Designing a minibinder for a strand edge of an MmcQ/YjbR family protein

An exposed beta strand poses two chemical problems. Its backbone offers hydrogen bonds that water can also satisfy, so a binder must pair with it accurately, and the side chains around it mix hydrophobic surface with polar and acidic groups that are costly to bury. The target here, an MmcQ/YjbR family DNA-binding protein from Pantoea, presents such a site to an 89-residue minibinder.

Target sequence: MTKTVTAILPGDVVQVINVDDKDDQANFRGDNGAVLSLPIVPYDVDGQQHHISIYSDDIPDERIKEAIRTGR

Starting binder sequence: MRKVEVIRIEKPFKKLDGKKRPISLSIEKEDLERLAREYGMSSEEFLERMVKAFEKIMGEKAVVIREESDELPGYAEAPPFPFLIIINQ

In silico complex, binder last:
Amino acid sequence: MTKTVTAILPGDVVQVINVDDKDDQANFRGDNGAVLSLPIVPYDVDGQQHHISIYSDDIPDERIKEAIRTGR
Amino acid sequence: MRKVEVIRIEKPFKKLDGKKRPISLSIEKEDLERLAREYGMSSEEFLERMVKAFEKIMGEKAVVIREESDELPGYAEAPPFPFLIIINQ
């Protein structure tokens, strides 16, 4: 089984990916050939649990909610 | 099984409930050397720029770890995110 992860990456880039349910990290390739590894954490929006990977703990809750709701 | 040298730039992610889960940027040494040549600088200079860009993005100091690994981790099928724009700013 897979789970959907909403990621917020450097440059304010949002990606929505599917990963194995067992994974606790999501991996993203940068345009420099490097791989950015982010933890997958639970996040509640309107009583519904989602999975997110964000590159910074300074991203406002409203931005996270927008990314989840729109995929952007 | 062939091992590759990997350079990993790392900091702990502190938003988790009492658990340290690292955020890291990993690159094979061969790829770092290729990029440095493309940009006309030594591998040490290019790595320093990558670390500074990472620290600027993350808002805190990072550690650099050099290791041998079987491979970089697999990554999601998605377009690359624009890291090089940040380094060149």

All structures and binding outcomes here are computational predictions, and none has been measured. In the starting model, binder Ser24 and Ser26 pair with the backbone of target Ser37 and Val35, with binder loops on either side. Each design mutates the best sequence so far, called the parent sequence. Residues belong to the binder unless marked as the target's.

The first design is Ser26Tyr + Tyr75Asn + Glu77Gln, and predicted affinity rises. Tyr26 keeps the strand pairing and adds packing against target Ser37. Loop residue 75 trades contact with target Asn27, Phe28 and Arg29 for a hydrogen bond to the target Asn27 backbone, while residue 77 has no persistent contact in either form. The added packing or the hydrogen bond could explain the gain, and all three mutations are carried forward.

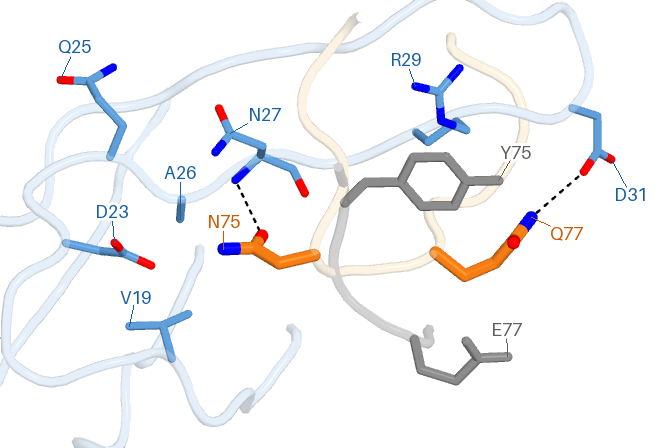
Tyr75Asn + Glu77Gln near target Gln25, Asn27 and Arg29, with old side chains gray, new ones orange and target residues blue. Throughout, dashed lines are the polar contacts of just the one model drawn; the text counts only contacts that most of the models share.

Ile23Pro is predicted to be beneficial. In the pairing strand, proline retains isoleucine's contacts with target Leu38 and Tyr55 and adds target Pro39. Nearby, Lys11 gains a hydrogen bond to the target Tyr55 backbone, Phe13 reaches target Ser56 and Leu16 meets target Pro39, although Arg21 loses contacts. The rigid ring may help seat the preceding loop. This design becomes the parent sequence.

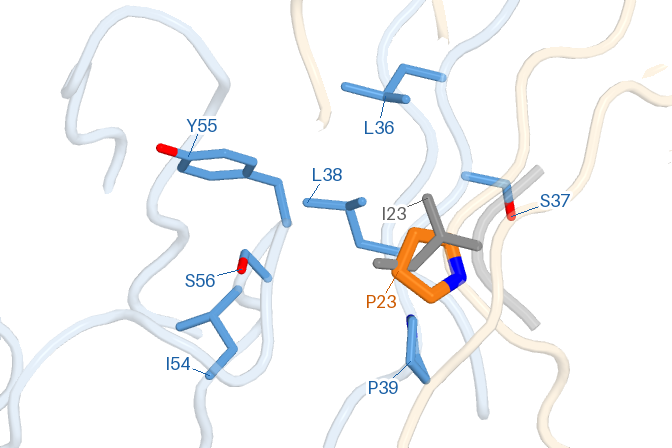
Ile23Pro beside target Leu38, Pro39 and Tyr55.

With Arg34Tyr, predicted affinity is essentially unchanged. Arginine in the first helix donates a hydrogen bond to the target Asn32 backbone, whereas tyrosine makes no lasting contact. That bond appears to be worth little, and the parent sequence stays.

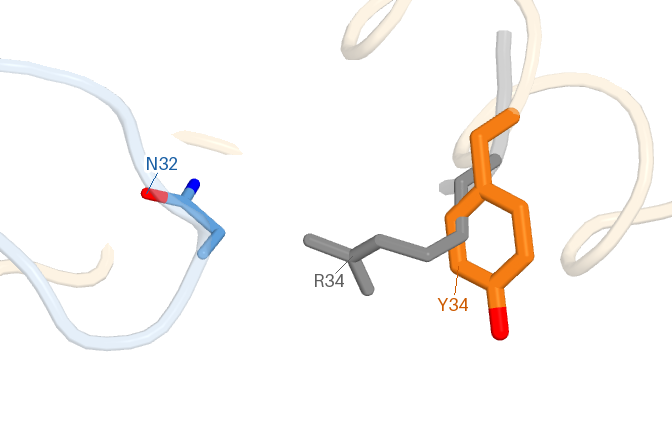
Arg34Tyr near target Asn32.

For Lys14Tyr + Arg34Gly + Ala76Leu, predicted affinity falls sharply. Leu76 gains contact with target Asn27, Arg29 and Val35, but residue 14 loses its packing and backbone hydrogen bond with target Asp57, and Phe13 leaves target Pro39 and Ser56. Gly34 drops the bond to target Asn32 and may weaken its helix. Disturbance around Lys14 is a plausible cause, though it is not isolated.

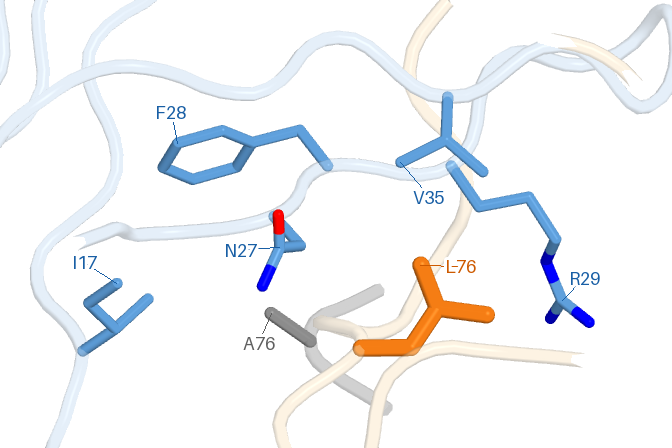
Ala76Leu with target Asn27, Arg29 and Val35.

The predicted effect of Phe13Ala + Tyr26Met + Met58Phe is negative. Alanine gives up everything the Phe13 ring touches: target Pro39, Ile54, Ser56 and Asp57. Met26 preserves the strand pairing, and Phe58, in the second helix, exchanges target Pro10 for target Leu36 and Leu38. The new packing apparently fails to make up for what is removed.

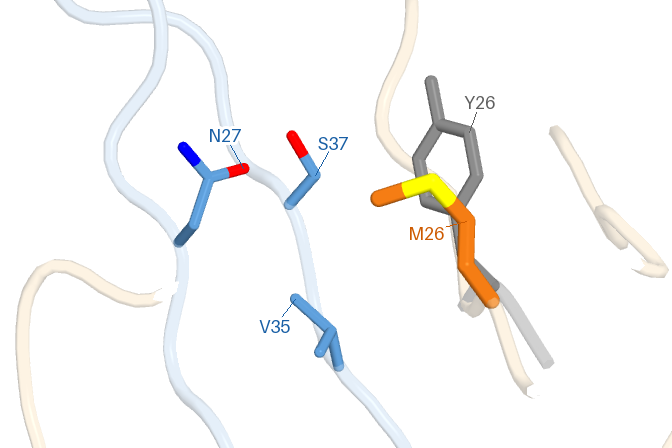
Tyr26Met beside target Asn27, Val35 and Ser37.

Arg34Lys + Phe83Leu + Leu84His is predicted to be neutral and is not kept. Residues 34 and 84 both release target Asn32, while residue 83 shifts from target Leu36 to target Gly30 and Ala34. This margin of the interface seems tolerant of rearrangement.

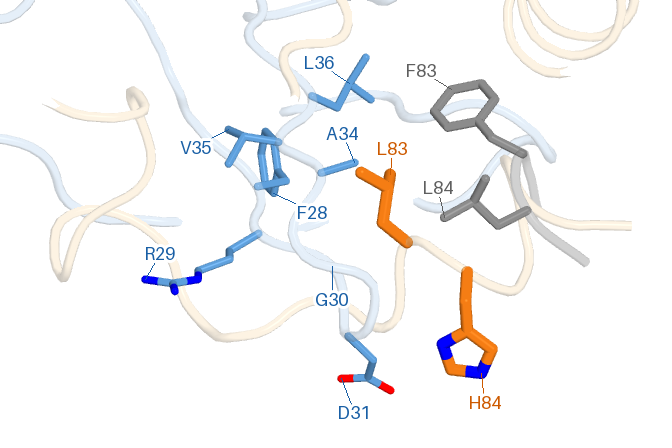
Phe83Leu + Leu84His near target Gly30, Ala34 and Leu36, with the old binder superimposed on the new pose.

Lys11Arg + Lys14Ala is predicted to be strongly deleterious. Arg11 loses the bond to target Tyr55, Ala14 loses target Asp57, and the unmutated Phe13 between them separates from target Pro39, Ser56 and Asp57. One or both lysines may hold this segment against the target's acidic loop.

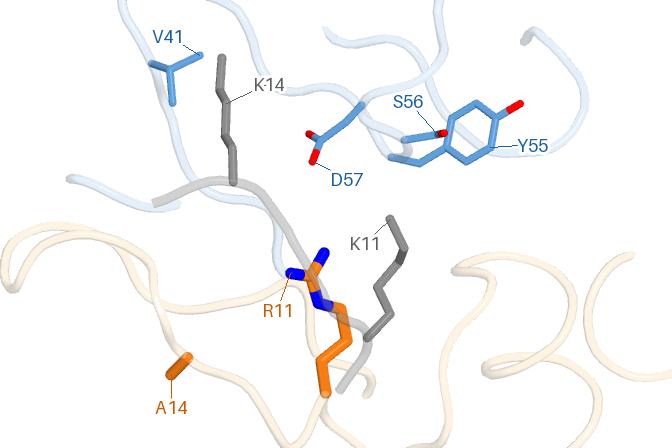
Lys11Arg + Lys14Ala with target Tyr55, Ser56 and Asp57.

Phe13Trp + Lys14Asn + Ala76Phe brings a large fall in predicted affinity. Phe76 reaches the same target residues as leucine does, but neither Trp13 nor Asn14 stays in contact with the target. Again, extra packing at position 76 seems unable to offset losses around target Asp57.

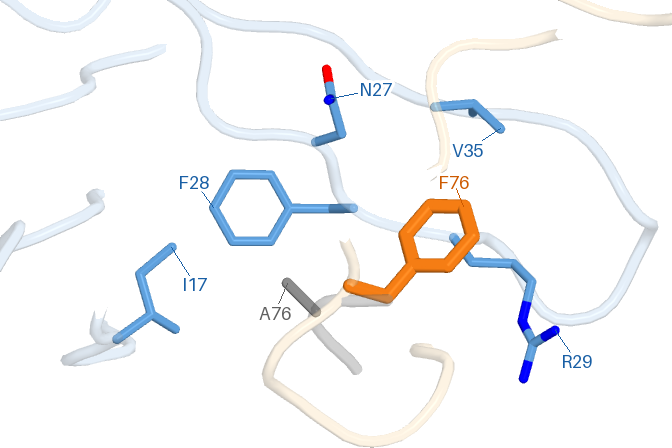
Ala76Phe with target Asn27, Arg29 and Val35.

Arg34Lys alone has a neutral predicted effect, leaving the parent sequence in place. Lysine preserves the charge but loses the hydrogen bond to target Asn32. Together with the tyrosine result, this suggests that neither feature matters much here.

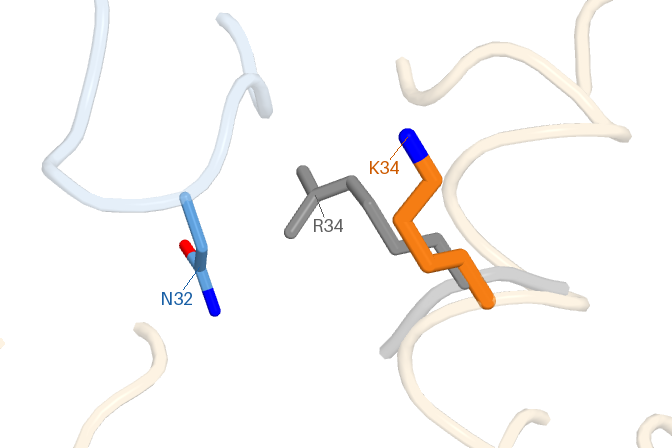
Arg34Lys near target Asn32.

Ala76Ser leaves predicted affinity about level and is not adopted. Alanine has no stable contact in the parent sequence, and serine only grazes target Ile17 and Asn27. Its small hydroxyl apparently finds no useful partner.

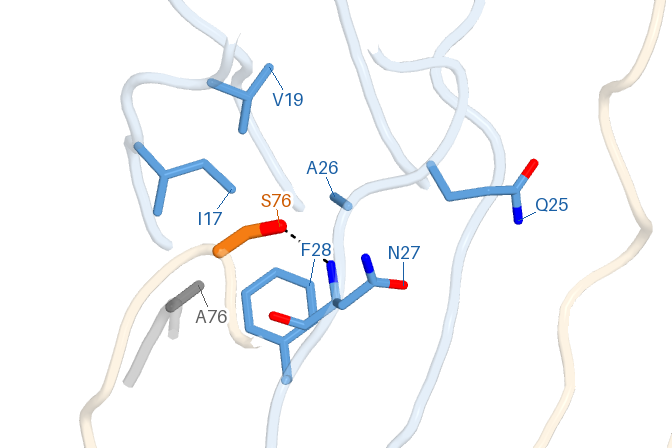
Ala76Ser near target Ile17 and Asn27.

Under Phe13Trp + Pro73Asn, predicted affinity falls. Asn73 gains a backbone hydrogen bond to target Asn27. Trp13 still touches target Ser56 and Asp57 but loses the hydrophobic partners of phenylalanine, target Pro39 and Ile54. The larger indole may fit this surface poorly, although removing a proline could also loosen the other loop.

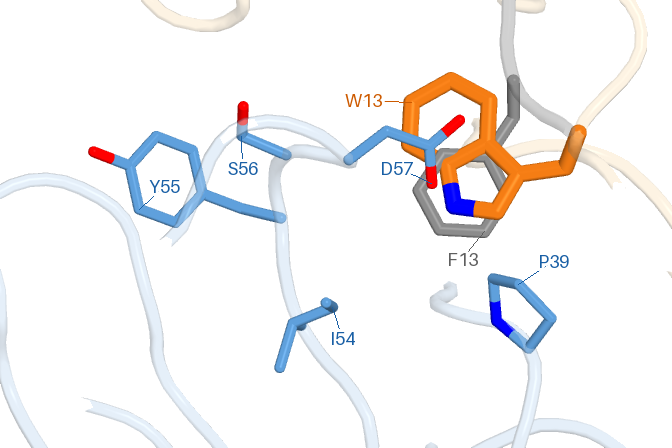
Phe13Trp with target Pro39, Ile54, Ser56 and Asp57.

Leu25Phe + Tyr26Phe + Ala78Gly has a strongly negative predicted effect. Phe25 keeps target Leu36 but loses target Ala34, Phe26 maintains the pairing and adds packing with target Val35, and Gly78 gives up a marginal contact with target Arg29. Pro23 and Met58 also lose contacts. A bulky ring at position 25 might shift the strand, though the other mutations could contribute.

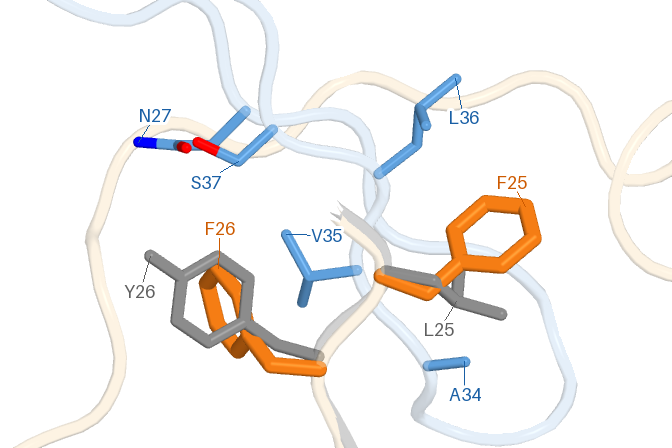
Leu25Phe + Tyr26Phe along target Ala34, Val35, Leu36 and Ser37.

Pro22Val + Pro23Ile + Tyr26Ser is predicted to be neutral, so the parent sequence stands. The two reversions remove packing with target Pro39 and Ser37, and Val22 only brushes the target. Meanwhile Lys15 engages target Asp57 and Leu16 moves to target Val41. This alternative loop arrangement may compensate, which suggests that the benefit of Pro23 depends on its neighbors.

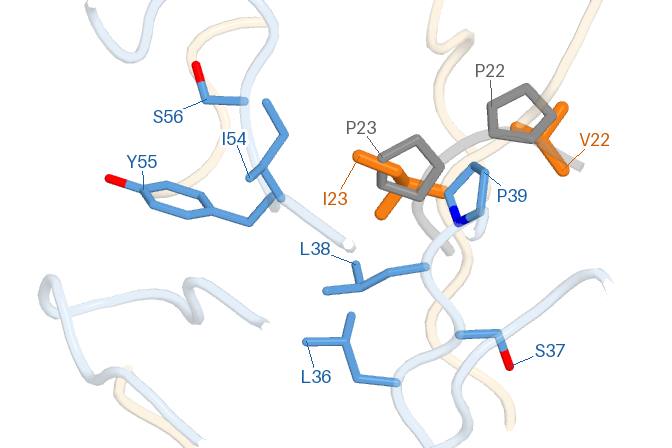
Pro22Val + Pro23Ile near target Ser37, Leu38, Pro39 and Tyr55.

Phe13Trp + Lys19Glu + Phe81Tyr lowers predicted affinity. Trp13 makes no sustained contact, and Glu19 puts a negative charge near target Asp24. Residue 81 moves from target Phe28, Gly30 and Leu36 to target Leu9 and Val13. Any of these could be costly, but tryptophan again fails to reproduce the packing of Phe13.

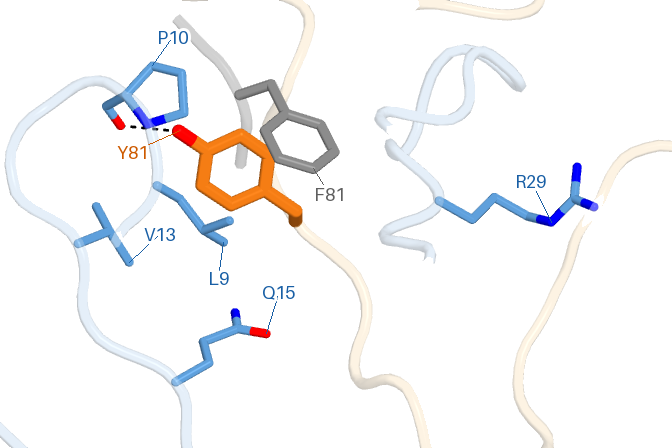
Phe81Tyr near target Leu9 and Val13, with the old binder superimposed on the new pose.

For Gly74Ser + Ala76Arg, the predicted effect is positive. Ser74, like glycine, only skims target Asn27, and Arg76 makes a glancing contact with target Asp20, so direct contacts explain little. Further along the loop, Pro79 settles against target Ile17 and Phe81 pairs with the target Arg29 backbone. A better loop conformation or attraction to the acidic surface may be responsible. Both mutations enter the parent sequence.

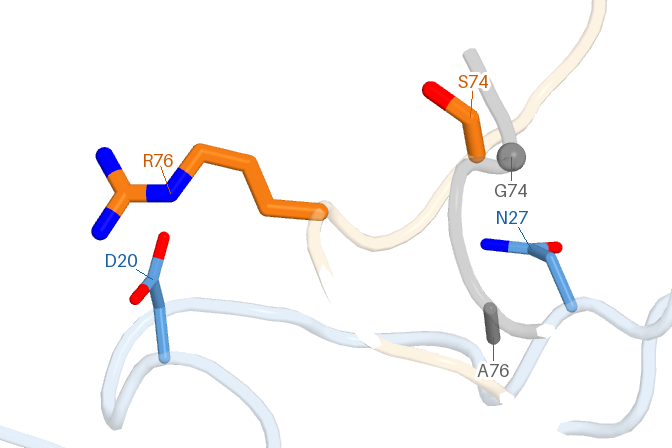
Gly74Ser + Ala76Arg near target Asp20 and Asn27, with the old binder superimposed on the new pose.

With Leu16Thr, predicted affinity drops steeply. Leucine rests against target Pro39, whereas the shorter, more polar threonine scarcely reaches target Val41, and Lys11 loses its bond to target Tyr55. This single mutation isolates position 16, where hydrophobic reach probably anchors the loop.

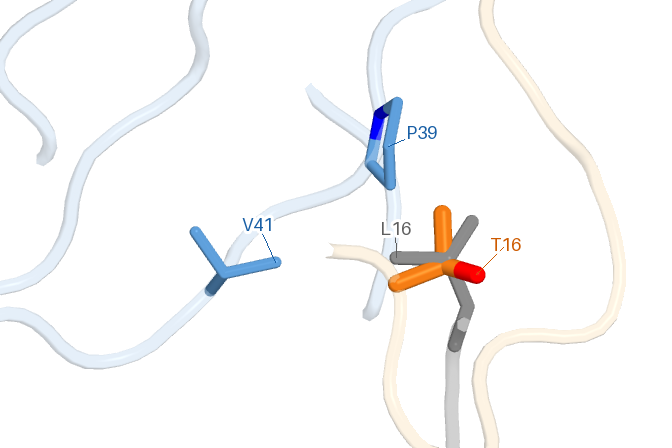
Leu16Thr beside target Pro39 and Val41.

Lys11Arg + Met58Trp + Leu84Ala is predicted to be highly deleterious. Arg11 exchanges the bond to target Tyr55 for a salt bridge with target Asp57. Trp58 keeps target Tyr55 but loses target Pro10, and Ala84 gives up a faint contact with target Asp31. A salt bridge often gains little in water, and rigid tryptophan may fit less well than flexible methionine.

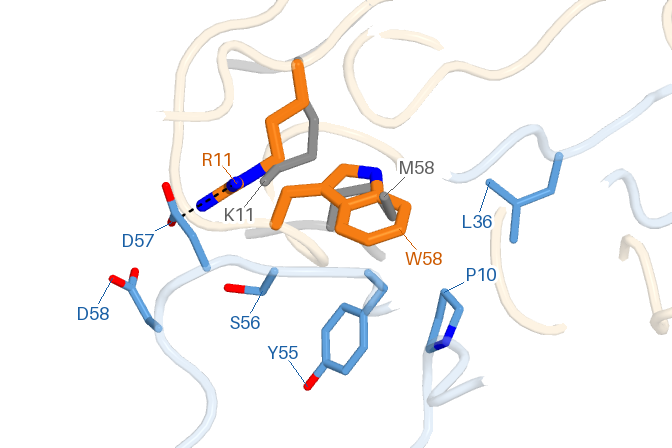
Lys11Arg + Met58Trp with target Pro10, Tyr55 and Asp57.

Lys20Arg + Phe54Val + Ile57Ala has a negative predicted effect. Arg20 keeps the hydrogen bond to the target Ile40 backbone and adds a salt bridge with target Asp24. In the second helix, Ala57 retains little of isoleucine's contact with target Pro10, and Val54 loses a light touch on target Leu36. The missing hydrophobic bulk, at the interface or within the binder, may outweigh the new charge pair.

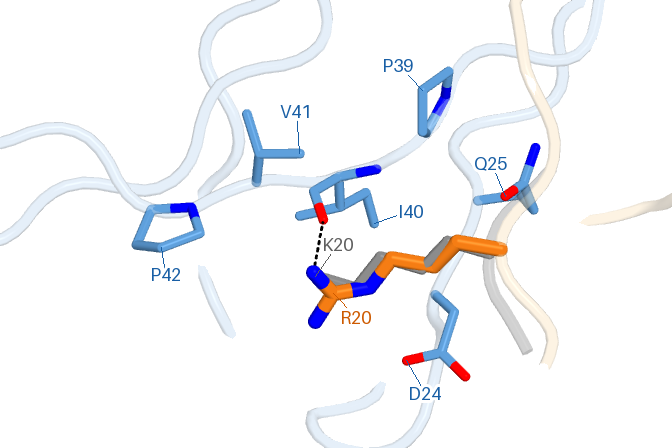
Lys20Arg with target Asp24, Pro39 and Ile40.

The best design overall is Ile23Pro + Ser26Tyr + Gly74Ser + Tyr75Asn + Ala76Arg + Glu77Gln. Its predicted affinity is far above that of the starting binder, and its interface is modelled with confidence.

Final binder sequence: MRKVEVIRIEKPFKKLDGKKRPPSLYIEKEDLERLAREYGMSSEEFLERMVKAFEKIMGEKAVVIREESDELPSNRQAPPFPFLIIINQ

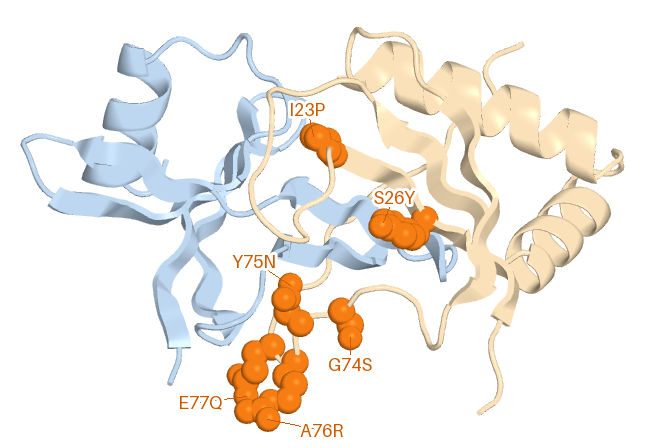
The final complex, with the target pale blue, the binder pale orange and side chains that differ from the start as orange spheres.

Against this target, the predictions favor a strand whose residues 24 and 26 pair with target Ser37 and Val35. Leucine suits position 25, and Pro23 and Tyr26 add packing, although they are replaceable in at least one context. Beside the strand, the favored loop places Phe13 and Leu16 against target Pro39 and Lys14 against target Asp57, with Leu16 the most directly supported. Hydrophobic Ile57 and Met58 cover target Pro10. In the opposite loop, Asn75 hydrogen bonds to target Asp23, Gln25 and Asn27, the Ser74 and Arg76 pair is favored, and Phe81 lies against target Leu9 and Phe28. Position 34 tolerates lysine or tyrosine.

The predictions disfavor a small polar residue at position 16. On the less direct evidence of combined mutations, they also disfavor replacing Lys11 or Lys14, shrinking or enlarging Phe13, placing aromatic rings at 25 or 58, and trimming the second helix's hydrophobic side chains. New contacts are best sought where they leave the packing around target Pro39 and Tyr55 intact.